Editing a nanobody against a DUF6378 domain-containing protein

The target is a bacterial DUF6378 domain-containing protein, with the sequence: MKGKAMLRRAAAVVDARRALYGEPRRSMEAVAKRWSITLGYPVTPAQVVLCLIDLKLARLARDPHHTDSILDVAGYAAVLAEVTR

The starting nanobody, numbered sequentially along its chain, is: QVQLVESGGGSVQAGGSLRLSCAASGNVLALVRMGWFRQGPGKEREGVASINPVSGRTYYTDSVKGRFTISQDNAKNTIYLQMNSLKPEDTAMYFCAGSVSFLAGYLGPGDFDYWGRGTQVTVSS

Modelled complex:
Amino acid sequence: MKGKAMLRRAAAVVDARRALYGEPRRSMEAVAKRWSITLGYPVTPAQVVLCLIDLKLARLARDPHHTDSILDVAGYAAVLAEVTR
Amino acid sequence: QVQLVESGGGSVQAGGSLRLSCAASGNVLALVRMGWFRQGPGKEREGVASINPVSGRTYYTDSVKGRFTISQDNAKNTIYLQMNSLKPEDTAMYFCAGSVSFLAGYLGPGDFDYWGRGTQVTVSS
């Protein structure tokens, strides 16, 4: 898949998830509250998104051809931009 | 939004074949997984087969491996399920499903976001 096509698909996924589940900021805030309880330390929405990217990068370190993880990194980068505005 | 419409169901005798189709419309680029599920009488909905529209990679539940083939035509935004060597236990309502989740699994119904209305497949002995 060409890089431009990957970015277009990532944008479409982010838009579809917004329509189904609401703004990414709200979702990442909810996860951050849960993870703050689990870890016993404050966790921010941006930290949640970065950890989700790390999960995908761990997969890609073993298989850099794993297209699903590449797409997910692109999608989470867009979400990161939204939650840090 | 995404709409999914199945077709191709019907009645066949055991050993026969059917081909199901699922046409997707709307925001189809958002679909990172598409697949087929089935629900038999008195049973829970179960995954049958799924495909990654980007990589073309496919997954099958064990009971259909070697008999069913999932495929796609991206120009038509359509996936297919070729069902060969049909058995009476394949009798079910077959549903097309799609996922937009970054973390979606391959055959779990809870990992899919959009569903068609279903098409009935009946296999007589």

All the structures and outcomes described here are computed, and none has been checked by experiment.

The first variant carries Y114S, in the binder's CDR3, and is expected to be a weaker binder than the starting design. The edit trades a large aromatic ring for a small hydroxyl side chain. Neither the starting design nor the variant settles into a reliable position on the target, so there is no particular lost contact to blame. Tyr114 stays.

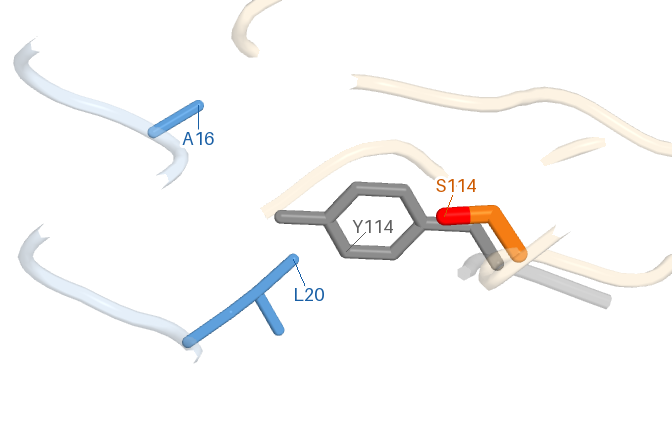
The Y114S edit near the target's Ala16 and Leu20, with the old side chain in gray, the new one in orange and target residues in blue. Throughout, dashed lines are the polar contacts of just the one model drawn; the text goes by what most predictions agree on, which may be fewer bonds.

Next door in CDR3, D113E is computed to be about neutral. It keeps the negative charge and lengthens the side chain by one methylene. In this variant Glu113 rests against the target's Leu20 and hydrogen-bonds to its Tyr21, a natural pairing of carboxylate and phenolic hydroxyl. The starting design is placed too uncertainly to tell whether Asp113 does the same. The edit is set aside.

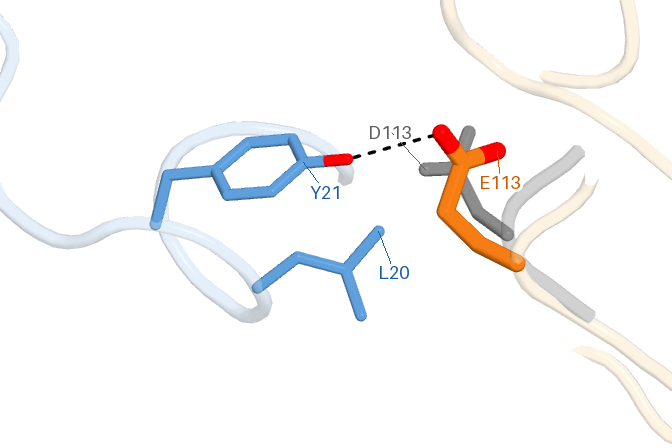
The D113E edit, shown with Leu20 and Tyr21 of the target.

With L103I, also in CDR3, predicted binding is essentially unchanged. Leucine and isoleucine have the same size and differ in where they branch, so this is a mild change of hydrophobic shape. The complex is poorly defined with either residue, which leaves no contacts to compare, and Leu103 is retained.

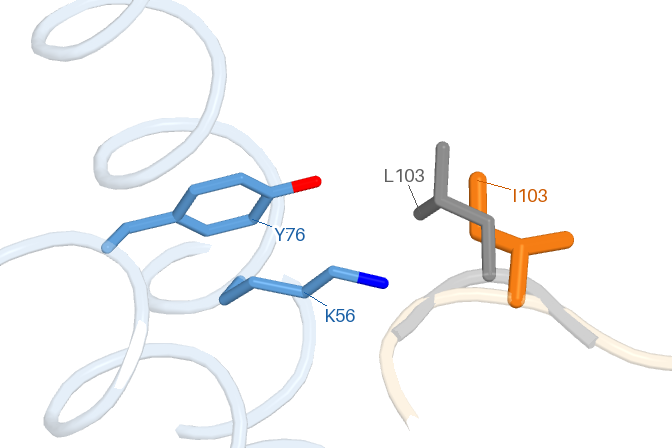
Position 103 of the binder with the L103I edit, alongside the target's Lys56 and Tyr76.

Farther along the same loop, G105L is computed to be unfavorable. Again neither model gives a dependable binding arrangement. Glycine allows backbone angles that leucine cannot easily adopt, so the edit may restrict the loop, but that is an inference from general chemistry. The starting sequence remains the best design so far.

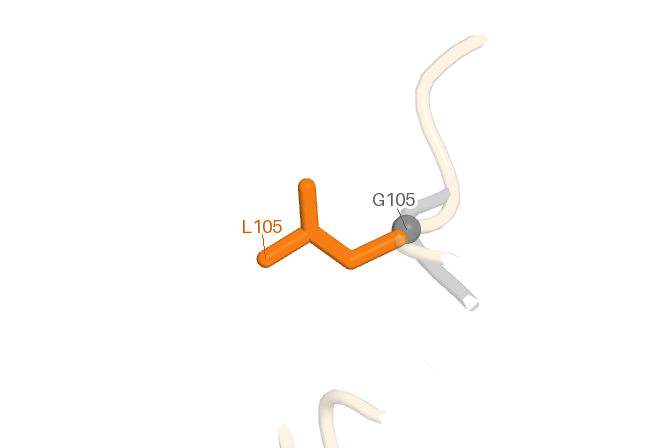
The G105L edit, with no target residue near enough to be drawn.

The variant with F102H, another CDR3 edit, is expected to be a stronger binder. Where the phenylalanine version has no well-defined placement, His102 hydrogen-bonds to the target's Asp68 and packs against both Asp68 and Leu71. Histidine keeps a flat ring that can lie against a leucine, and it adds nitrogens that can donate a hydrogen bond. That probably suits a stretch of helix where acidic and hydrophobic side chains sit together, since a phenyl ring has no comparable way to satisfy a carboxylate. F102H is carried forward, and this variant becomes the best design so far.

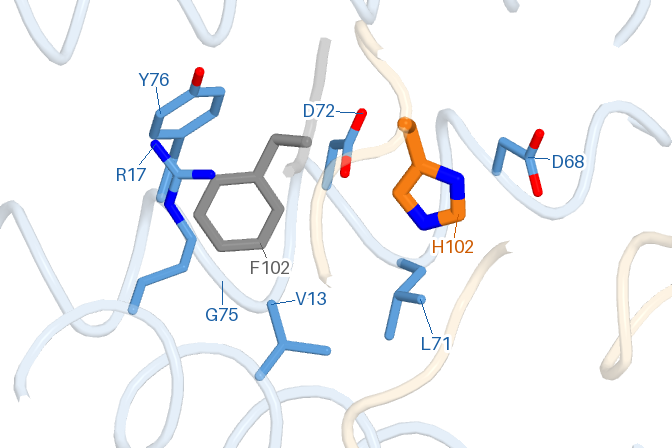
The F102H edit among the target's Val13, Arg17, Asp68, Leu71, Asp72, Gly75 and Tyr76.

In CDR1, A30Y is computed to be strongly unfavorable. The binder's Ala30 packs against the target's Ala12, and with tyrosine there the model no longer places the nanobody with any confidence. Two alanines in contact imply a close approach between the loop and the target helix. The likely trouble is that a tyrosine ring cannot fit without pushing them apart, so the alanine is kept.

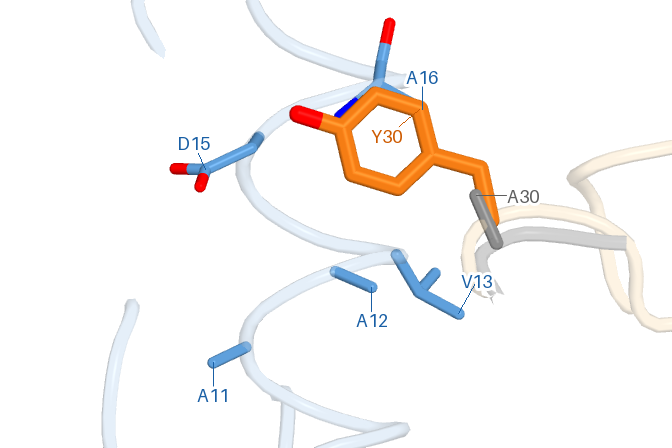
The A30Y variant laid onto the earlier design's pose, beside target residues Ala11, Ala12, Val13, Asp15 and Ala16.

The neighboring CDR1 edit L29D makes no appreciable difference to predicted binding. Leu29 hydrogen-bonds through its backbone to the target's Arg9. Asp29 preserves that bond, packs against Arg9 and forms a salt bridge with the target's Arg8. An acid beside two arginines looks attractive, but exposed salt bridges often return little once the cost of stripping water from the charges is paid. That may be the case here, and the backbone bond is available to either residue. The design continues with Leu29.

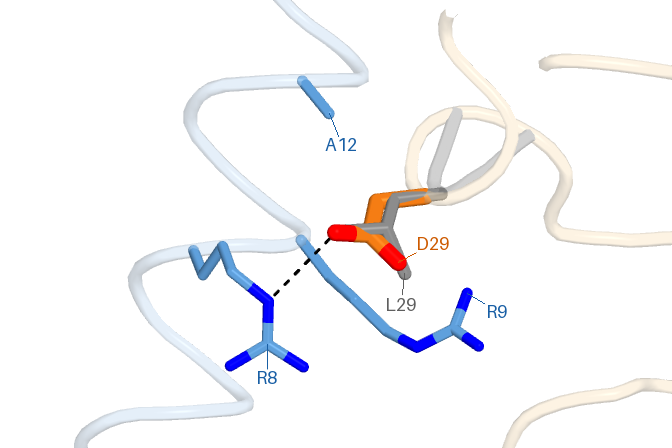
The L29D edit next to Arg8, Arg9 and Ala12 of the target.

Two CDR1 edits, N27E and L31I, come together in a variant that is expected to be a weaker binder. Beforehand, Asn27 hydrogen-bonds to the backbone of the target's Ala12, and the backbone of Leu31 hydrogen-bonds to the target's Arg9. Afterward the docking is too uncertain to assign either contact. Glutamate lacks asparagine's amide donor, and isoleucine puts a branch next to the main chain, so either could disturb the loop. The effect cannot be divided between them, and both are dropped.

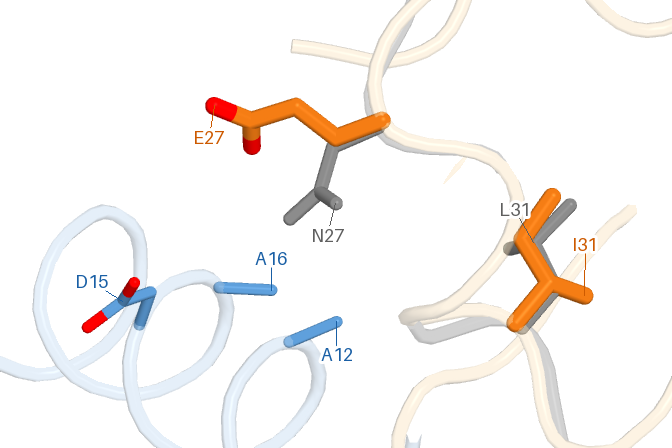
The paired N27E and L31I edits, with the target's Ala12, Asp15 and Ala16.

Back in CDR3, H102I is computed to be unfavorable by a wide margin. His102 supplies a hydrogen bond to the target's Asp68 and packing against Asp68 and Leu71, whereas the isoleucine variant has no trustworthy placement. Phenylalanine and isoleucine, one aromatic and one aliphatic, have now both fared worse than histidine. The simplest reading is that hydrophobic bulk is insufficient here and that the site rewards a polar partner for the aspartate. His102 stays.

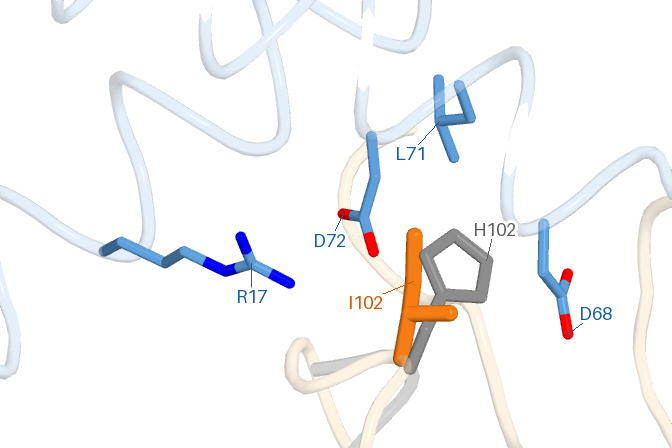
The H102I edit, drawn with target residues Arg17, Asp68, Leu71 and Asp72.

Putting L31W into CDR1 gives a variant expected to be a much weaker binder. The contact made by Leu31 is its backbone hydrogen bond to the target's Arg9, and with tryptophan the complex loses its defined arrangement. Since any residue could in principle offer that backbone, the contact alone does not explain the result. Perhaps the leucine side chain helps hold CDR1 in shape and the much larger indole cannot take its place. The edit is discarded.

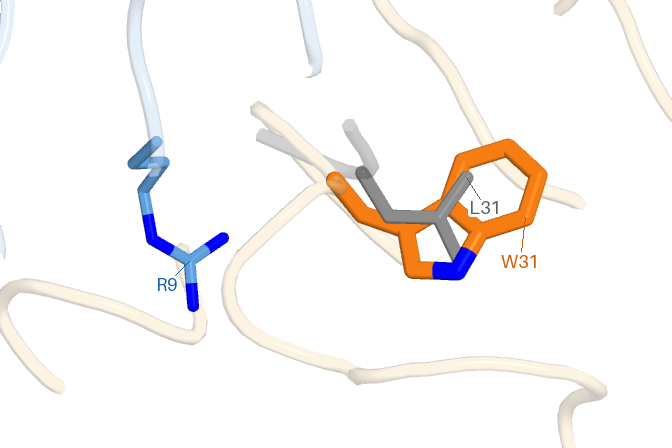
The L31W variant superimposed on the earlier design's pose, near the target's Arg9.

One position along, V32L is computed to be favorable. Val32 only grazes the target's Val13 and Leu71, while Leu32 packs against both. These two target residues come from separate helical stretches and together present a small hydrophobic patch. Leucine reaches one carbon farther than valine, which seems to be enough to close the gap. The binder's Leu29 also gains packing against the target's Arg9, suggesting that the loop as a whole sits more snugly. V32L joins F102H in the best design so far.

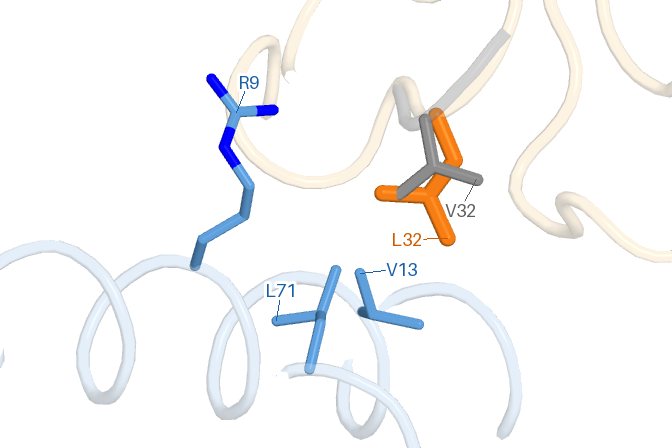
The V32L edit with Arg9, Val13 and Leu71 of the target.

With S101H in CDR3, the nanobody is expected to be a stronger binder. Ser101 makes only marginal contact with the target's Arg17. His101 packs against Arg17 and Tyr21, and also hydrogen-bonds to Tyr21. The imidazole offers a flat face to the long arginine side chain and a polar edge to the tyrosine hydroxyl, so the benefit plausibly comes from added reach and matching chemistry together. The edit is adopted alongside F102H and V32L.

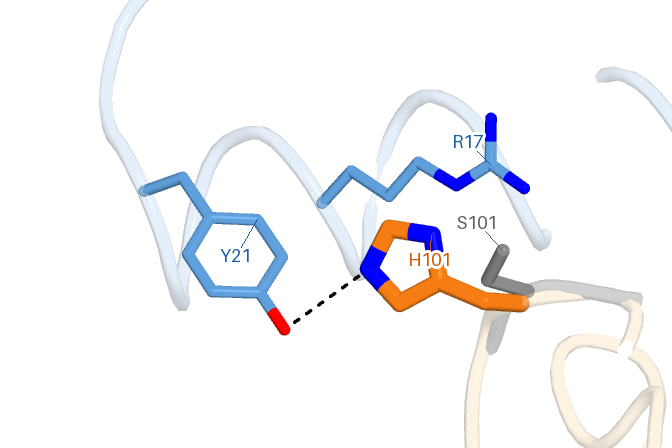
The S101H edit beside the target's Arg17 and Tyr21.

L31Q, in CDR1, is computed to be highly unfavorable. The backbone hydrogen bond from position 31 to the target's Arg9 can no longer be assigned, because the nanobody's position becomes uncertain. Glutamine is much nearer to leucine in size than tryptophan is, so excess bulk cannot account for both results. A need for leucine's particular hydrophobic shape in supporting the loop would fit both, as well as the paired variant containing isoleucine, though the target contacts do not demonstrate it. Leu31 is kept.

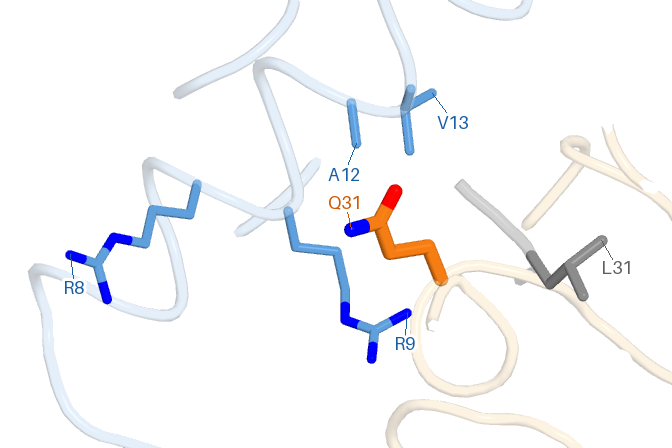
The L31Q variant laid over the earlier design's pose, with target residues Arg8, Arg9, Ala12 and Val13.

The variant carrying L32F in CDR1 is expected to be a far weaker binder. Phe32 still packs against the target's Val13 and Leu71, as Leu32 does, and even reaches Asp68. The losses appear elsewhere: the binder's Leu29 no longer packs against the target's Arg9, and Val54 in CDR2 comes away from Arg9 and Thr67. The ring probably acts as a wedge, making its own contacts while displacing other parts of the binder. With valine apparently too short and phenylalanine too large, leucine remains.

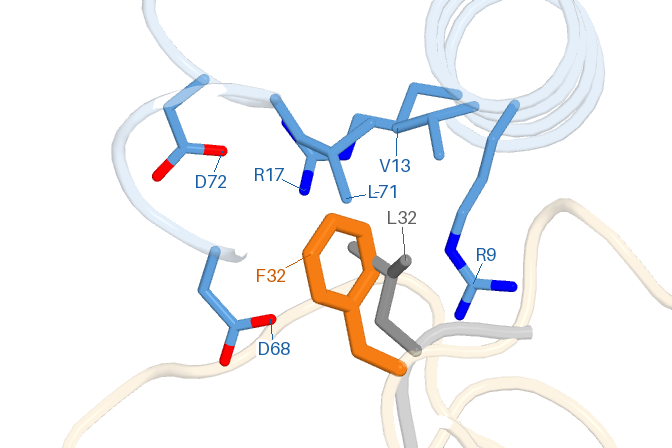
The L32F edit amid the target's Arg9, Val13, Arg17, Asp68, Leu71 and Asp72.

Combining N52S in CDR2 with D113E in CDR3 is computed to be favorable. Asn52 hydrogen-bonds to the target's Asp68, whereas the shorter Ser52 has no persistent contact with the target. At position 113, aspartate and glutamate both pack against Leu20 and hydrogen-bond to Tyr21. The gains lie at other binder residues, with Leu32 now packing against the target's Arg9 and His102 gaining a hydrogen bond to Asp68. A smaller residue at 52 may leave His102 more room to engage that aspartate. D113E was about neutral alone, but in an earlier sequence, and N52S is not tried alone, so the credit belongs to the pair. Both edits enter the best design so far.

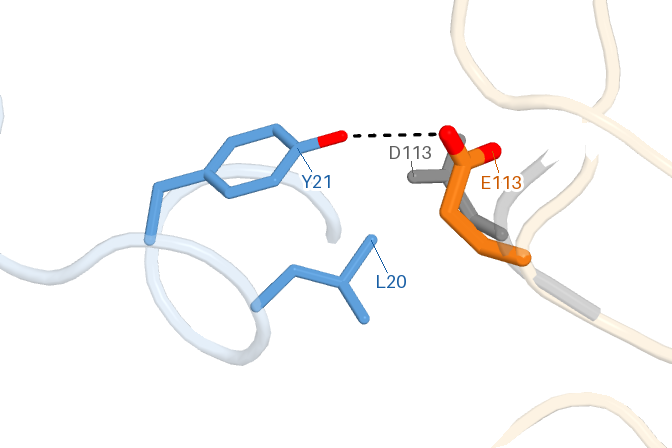
The D113E edit in the paired variant, with the target's Leu20 and Tyr21.

In CDR1, N27R yields a variant expected to be a considerably weaker binder. Asn27 packs against the target's Ala12 and hydrogen-bonds to its backbone, and with arginine the model finds no convincing way to dock the nanobody. Arginine can donate hydrogen bonds, but it is probably too long for such a close contact. The earlier variant containing Glu27 also fared worse, though it carried a second edit. Both fit a preference for a short, neutral amide, and Asn27 stays.

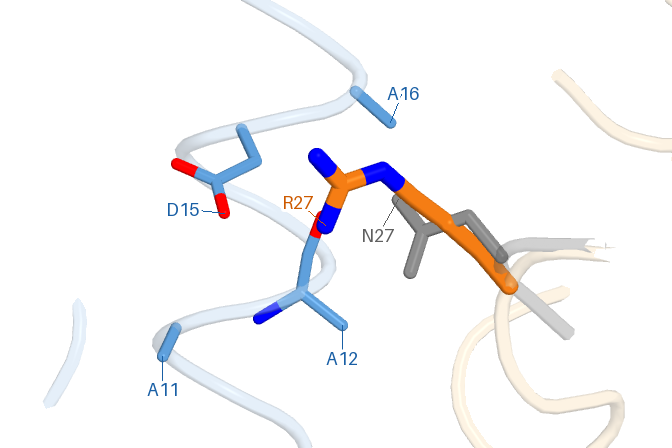
The N27R variant placed on the earlier design's pose, near target residues Ala11, Ala12, Asp15 and Ala16.

The best design overall carries V32L, N52S, S101H, F102H and D113E. It is expected to be a much stronger binder than the starting nanobody, although its modelled interface is only moderately confident. Its sequence is: QVQLVESGGGSVQAGGSLRLSCAASGNVLALLRMGWFRQGPGKEREGVASISPVSGRTYYTDSVKGRFTISQDNAKNTIYLQMNSLKPEDTAMYFCAGSVHHLAGYLGPGDFEYWGRGTQVTVSS

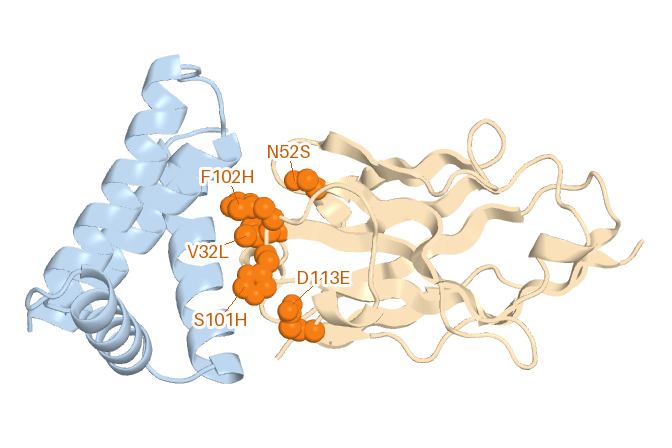
The whole final complex, with the target in pale blue, the binder in pale orange and the side chains that differ from the start as orange spheres.

For this target, the predictions favor a closely fitted CDR1 along the helix bearing Arg8, Arg9, Ala12 and Val13. That means a short amide at binder position 27 and a small residue at 30, both against the target's Ala12, with backbone hydrogen bonds from 29 and 31 to Arg9. Position 29 accepts leucine or aspartate, while 31 does best with leucine. Position 32 calls for a medium aliphatic side chain to cover the target's Val13 and Leu71, leaving the binder's Val54 free to rest on Arg9 and Thr67.

In CDR3, the predictions favor polar rings: His101 against the target's Arg17 and Tyr21, and His102 hydrogen-bonded to its Asp68 and Asp72. The binder's Val100 adds packing on Arg17 and Leu20, with a backbone hydrogen bond to Arg17. An acid at 113 meets Leu20 and Tyr21, and glutamate there is favored in combination with Ser52. The models argue against large aromatics at 30, 31 and 32, glutamine at 31, arginine at 27 and a purely hydrophobic residue at 102, and, with less structural explanation, against G105L and Y114S.